Substitutions in a minibinder against a GIY-YIG nuclease family protein

The target is a GIY-YIG nuclease family protein from Bacteroidota.

Target sequence: MNFKVYILWSESLQKFYVGHTNNIGERFHRHNQGYEKFTSGGTPWVMICTFDSKDKAEAVRLENRVKKRGIRRFLEDNQIAFGR

Starting binder sequence: SEKNELSFKQMVLLNRLFLKRFISKKKAEKIVKKVSKIFKKVAKRSDLSAKEKVDLFLRKSRKLLKKEGVKDKVIKNFLNVNKAFAEEIFYNQ

Predicted starting complex, target first:
């Protein structure tokens, strides 16, 4: 029932990705197997953080807020370490 | 189950990829091994609820990372992501 909003980092592409899921293990697997269109070119992806959402609507709103702010800026706002 | 096995393998992969950004490869592999051992031992605690298993796993993992000299900010983020995987696994046992 819980949804997670997650942020990924690709060292090779130097890009972040934000998404939501109610099945974090399978979703991470799909990203790193190249089964997801927008992330297939940047494997391996590192999961940098997650946020809990009680339903899909809340997860979508948070994901949209992250995209609008810019993922790097959002990480800085929340003091989340990602190495560089 | 197959879902839980997949999620555990993904957690191990994640921990390796995550830690290598902040500490040496050798130290990261050492920690990944020990965290995985902690997880497996906690999983066998049939006397604990899923929530108690998650809490115990995170508490022991925090102790380990502090002992290994990992910075507190890195530990916080490591535990945040591992909590997500542990919840998925232990709540679906």

All structures and binding effects described here are computed predictions, not measurements.

Candidate 1. The predicted outcome for Gln10Phe with Asn77Arg, relative to the starting parent sequence, is a large loss. In the parent, Gln10 in binder helix 1 hydrogen-bonds to target His29, while Asn77 in binder helix 4 bonds to the backbone of target Ala81. Phenylalanine cannot make glutamine's side-chain bonds, and arginine may be too long, but no reliable binding arrangement emerges to test either idea.

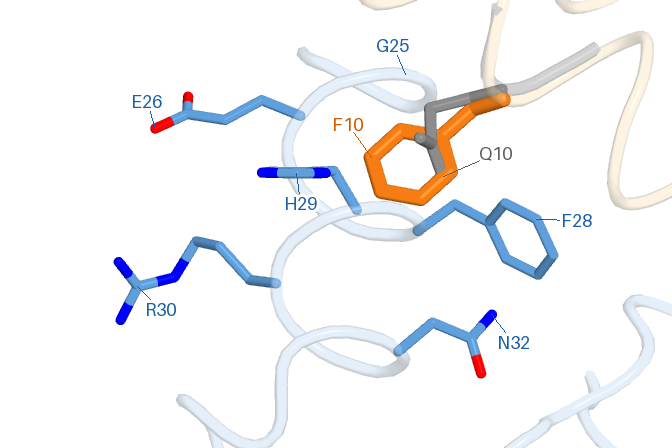
Gln10Phe overlaid on the parent's pose near target Phe28 and His29, with the old side chain gray, the new one orange and target residues blue. These views use one predicted model apiece and draw its polar contacts as dashes; the text goes by what most predictions agree on, which may be fewer bonds.

Candidate 2. Phe85Ala with Glu88Asp, both in helix 4, has a strongly detrimental predicted effect on affinity. The parent's Phe85 rests against Ile24, Gly25 and Phe28 of a target helix, and its Glu88 hydrogen-bonds to the backbone of target Ile24 and Gly25. The variant cannot be placed reliably. Removing the ring or shortening the acid's reach could each be responsible.

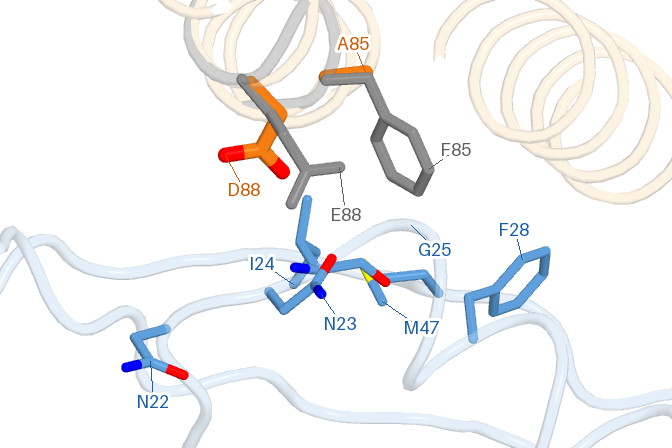
Phe85Ala and Glu88Asp overlaid on the parent's pose near target Ile24, Gly25 and Phe28.

Candidate 3. If Gln10Asn and Asn77His are made, the binder is expected to bind much worse. Asn10 still touches target Phe28 and His29 but loses the hydrogen bonds to His29, suggesting that the shorter amide cannot reach. His77 keeps the bond to target Ala81, though its extra bulk may also contribute.

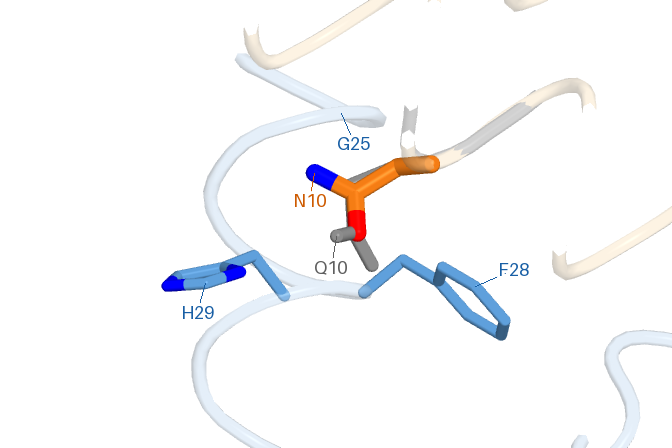
Gln10Asn beside target Gly25, Phe28 and His29.

Candidate 4. The Ser7His, Val81His mutant is predicted to bind far less avidly than the parent sequence. Ser7 in helix 1 only grazes target Gly25, whereas Val81 in helix 4 sits against the target strand at Met47, Ile48 and Cys49. A polar ring plausibly suits that largely nonpolar surface poorly, but the variant's position is too uncertain to tell.

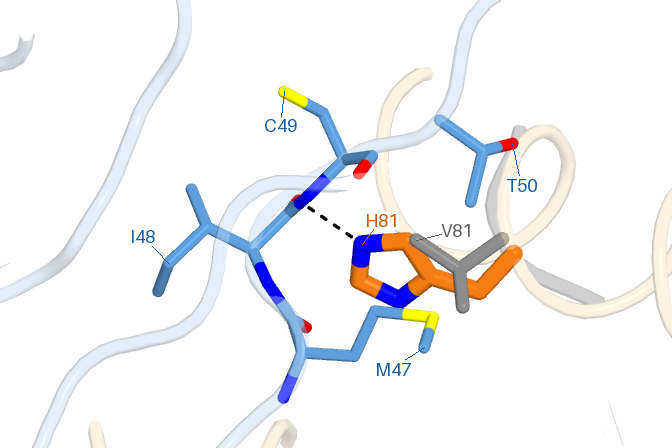
Val81His beside target Met47, Ile48 and Cys49.

Candidate 5. The binder with Leu17Glu and Phe85Trp is predicted to underperform the parent sequence by a wide margin. Leu17 in helix 1 covers target Pro44 and Val46; glutamate retains only Val46 and brings charge to a hydrophobic patch. Trp85 loses target Ile24, and binder Leu13 leaves target Phe28. Either substitution could be costly.

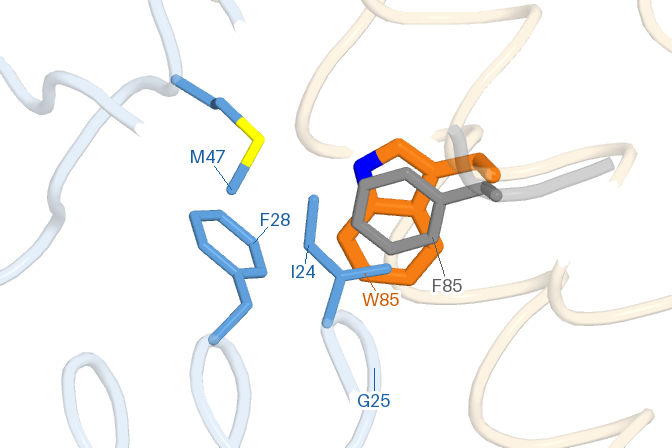
Phe85Trp beside target Ile24, Gly25, Phe28 and Met47.

Candidate 6. Carrying Lys73Ile and Phe85Tyr, the modelled complex appears far less stable than the parent's. Lys73 in helix 4 lies along target loop residues Gln79 and Ala81, but the shorter isoleucine reaches only Ala81. Tyr85 gives up target Ile24, so even an added hydroxyl may disturb the ring's fit.

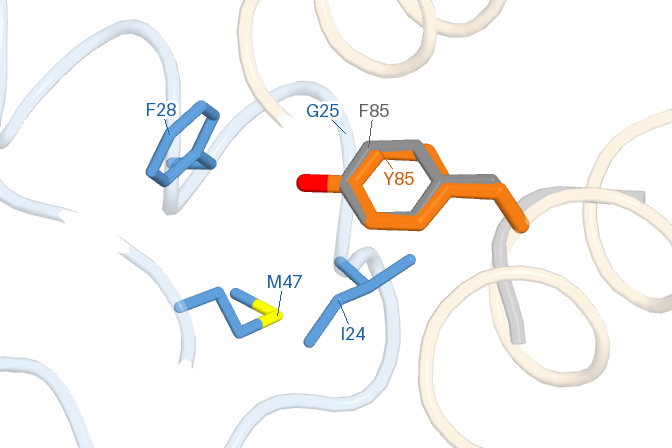
Phe85Tyr beside target Ile24, Gly25, Phe28 and Met47.

Candidate 7. For Ser7Thr with Asn77Ser, the predicted binding outcome is a gain. Thr7, with its extra methyl group, settles against target Gly25, which serine only brushed. Ser77 drops the contact with target Ile80 but preserves the backbone bond to target Ala81, so a small polar group seems sufficient. Binder Asn80 loses a bond to the target Thr50 side chain. Neither substitution can take sole credit, and both enter the parent sequence.

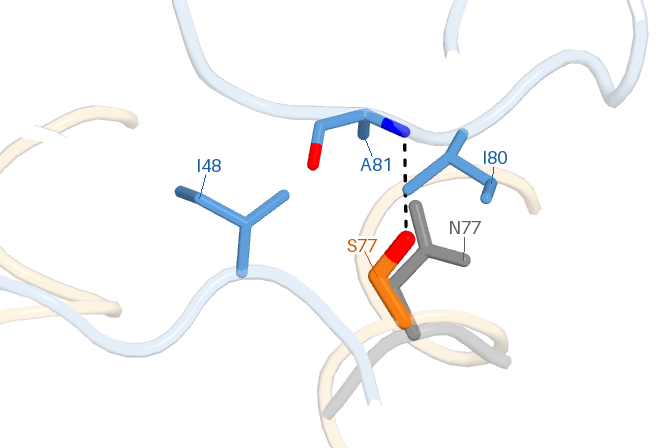
Asn77Ser beside target Ile48, Ile80 and Ala81.

Candidate 8. The expected effect of Ser77Arg with Ala84Gln on affinity is strongly detrimental. The parent's Ser77 bonds to target Ala81, and its Ala84 in helix 4 nestles against target strand residues Lys4 and Thr50. No dependable complex is modelled. Both replacements are much larger, suggesting crowding where helix 4 approaches the target.

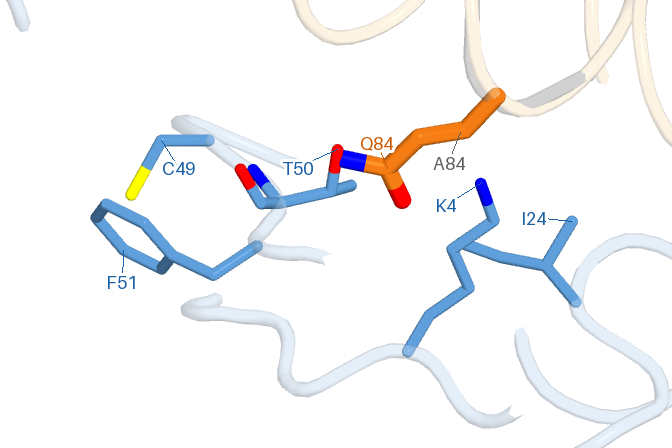
Ala84Gln overlaid on the parent's pose near target Lys4, Ile24 and Thr50.

Candidate 9. With Lys3Gln and Asn80Ser, the binder is predicted to bind much worse. Binder position 3 only skims target Asn23 either way, and Ser80 keeps asparagine's hydrogen bonds to target Thr50. Elsewhere, binder Leu14 loses target Met47, binder Phe18 gains target Ile48, and binder Lys83 approaches the like-charged target Lys4. These shifts do not clearly explain so large a loss.

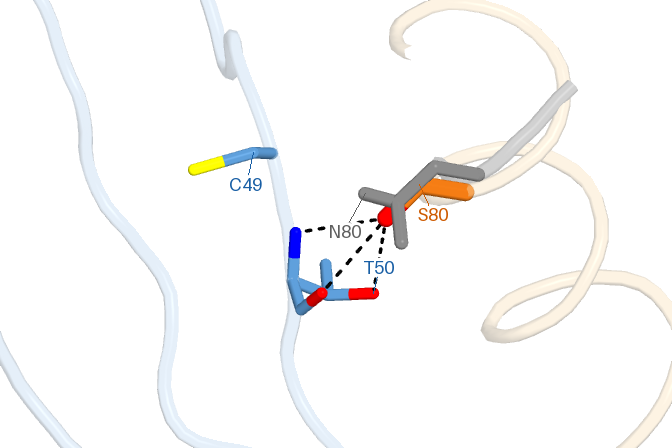
Asn80Ser beside target Cys49 and Thr50.

Candidate 10. The Gln10Phe, Phe22Tyr mutant should, by prediction, bind far less avidly than the parent sequence. Phe10 touches target Gly25 and His29 but loses Phe28 and the hydrogen bonds. In helix 1, Phe22 spans the target loop from Ala81 to Gly83, whereas tyrosine meets only Gly83. Binder Leu6 and Thr7 also lose contact, suggesting that this helix sits less snugly.

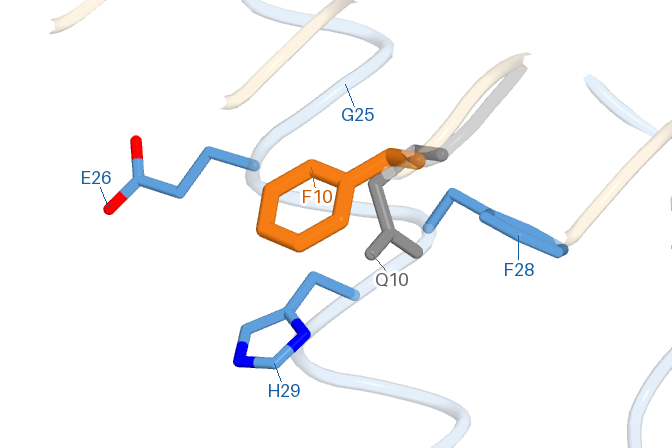
Gln10Phe beside target Gly25, Phe28 and His29.

Candidate 11. The binder with Arg21Tyr and Ala84Arg is computed to fall far short of the parent sequence. Arg21 in helix 1 forms a salt bridge with target Glu11 and bonds to the backbone of target Phe82. Tyrosine lacks that charge, while arginine may overfill the space beside target Lys4 and be repelled by it. Without a trustworthy structure, these remain conjectures.

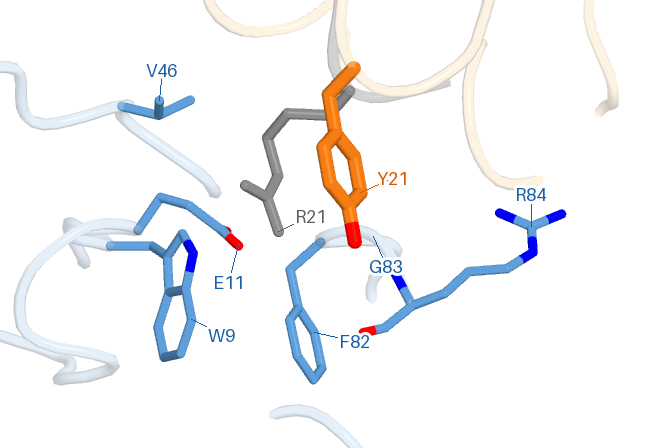
Arg21Tyr overlaid on the parent's pose near target Trp9, Glu11, Val46 and Phe82.

Candidate 12. With Asn80Gln and Phe85Trp, the predicted complex looks much less stable than the parent's. Gln80 keeps the bonds to target Thr50, and Trp85 retains target Ile24, Phe28 and Met47 while adding Gly25. However, binder Leu6 and Thr7 lose their contacts, and Gln10 loses its bond to the target His29 backbone. The larger ring may nudge helix 1 aside.

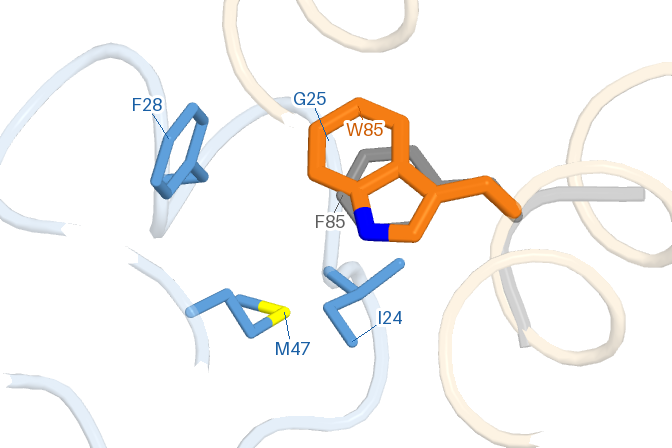
Phe85Trp beside target Ile24, Gly25, Phe28 and Met47.

Candidate 13. Leu14Ala with Lys20Glu, both in helix 1, gives a predicted gain over the parent sequence. Leu14 contacts target Phe28 and Met47, and alanine keeps only Phe28. Binder position 20 has no lasting target contact with either charge. The contacts therefore do not explain the gain, although relieved crowding or altered overall charge might. Both substitutions join the parent sequence.

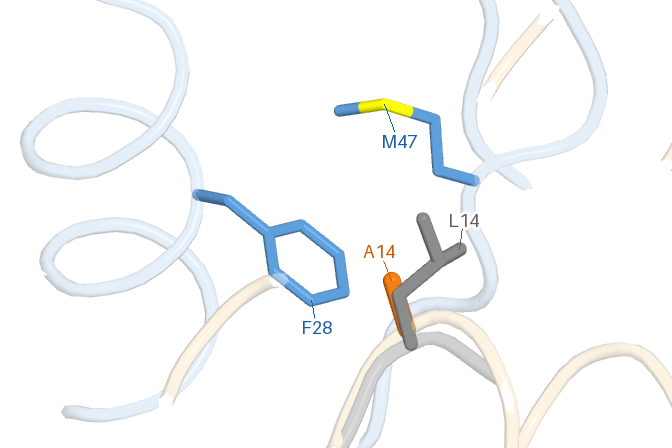
Leu14Ala beside target Phe28 and Met47.

Candidate 14. The computed effect of Leu17Phe with Ser77Tyr on affinity is detrimental. Phe17 keeps target Pro44 but trades Val46 for Phe28, which binder Leu13 loses. Tyr77 adds contact with target Ile80 and a backbone bond to target Gln79, while binder Arg21 loses target Trp9 and its bond to target Phe82. The bulkier rings seem to gain contacts at their neighbors' expense.

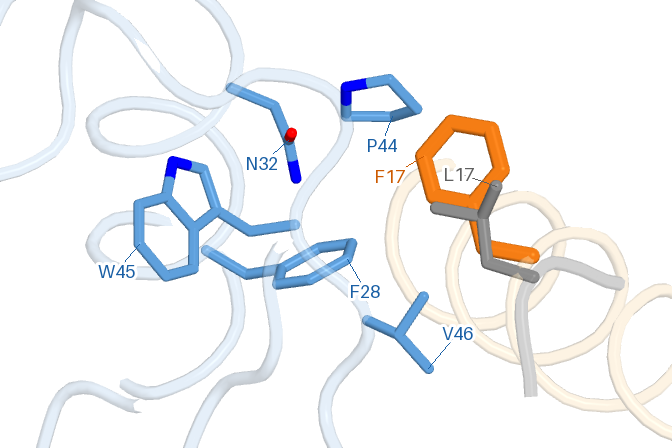
Leu17Phe beside target Phe28, Pro44 and Val46.

Candidate 15. If Gln10Val and Glu88Tyr are introduced, the binder is expected to bind far worse. Val10 preserves glutamine's nonpolar contacts but cannot hydrogen-bond to target His29. Tyr88 bonds to target Asn23 instead of the backbone of target Ile24 and Gly25. Glutamate probably suits that site because exposed backbone NH groups at the start of a helix welcome a carboxylate.

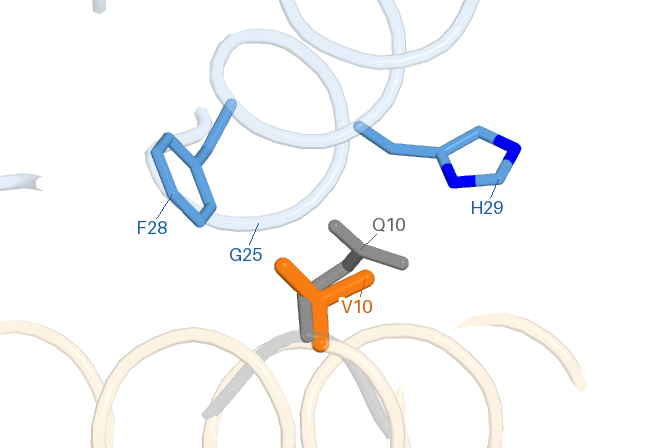
Gln10Val beside target Gly25, Phe28 and His29.

Candidate 16. The Ala14Asn, Arg21Leu mutant is predicted to bind about as well as the parent sequence. Asn14 keeps target Phe28 and adds a backbone bond to target Met47. Leu21 retains only target Trp9, giving up the salt bridge to Glu11 and the bond to Phe82. Gain and loss may cancel, or Arg21 may matter less than its contacts suggest. The parent sequence is kept.

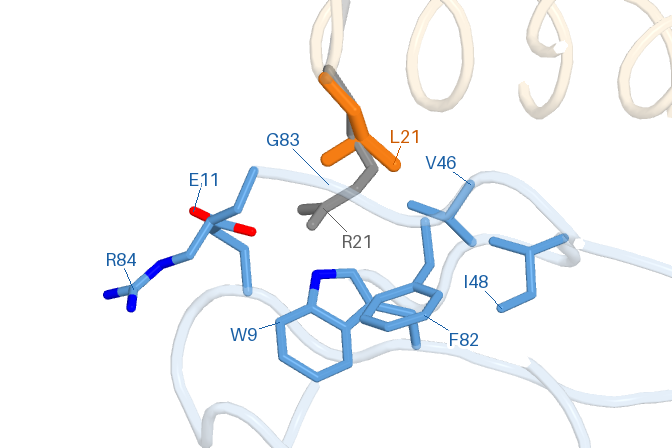
Arg21Leu beside target Trp9, Glu11, Val46 and Phe82.

The best design overall is candidate 13, which carries Ser7Thr, Leu14Ala, Lys20Glu and Asn77Ser. It has a confidently modelled interface and is predicted to bind far better than the starting design.

Final binder sequence: SEKNELTFKQMVLANRLFLERFISKKKAEKIVKKVSKIFKKVAKRSDLSAKEKVDLFLRKSRKLLKKEGVKDKVIKSFLNVNKAFAEEIFYNQ

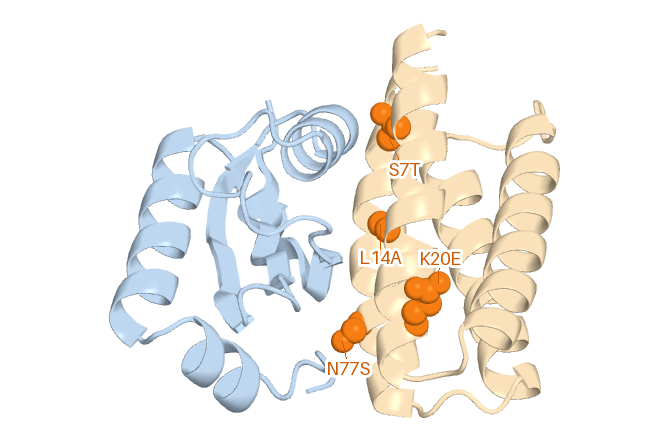
The final complex, with the target pale blue, the binder pale orange and side chains that differ from the start as orange spheres.

Because substitutions came in pairs, preferences at single positions are inferences. Against the target helix, the predictions favor binder Gln10 bonding to His29, Phe85 covering Ile24 and Phe28, and Glu88 meeting the backbone of Ile24 and Gly25. Every candidate that replaces one of these three is predicted to bind much worse. Nearby, threonine suits binder position 7, and position 14 accepts alanine or asparagine.

Along the target's strands and loops, the predictions favor keeping hydrophobic binder Leu17, Phe22 and Val81, a small Ala84, Asn80 beside target Thr50, and a small polar Ser77 bonding to target Ala81. Binder Arg21 pairs with target Glu11, though it appears replaceable alongside Asn14. They disfavor bulk at binder positions 77 and 84, charge at 17, and a larger ring at 85, even when such changes add contacts.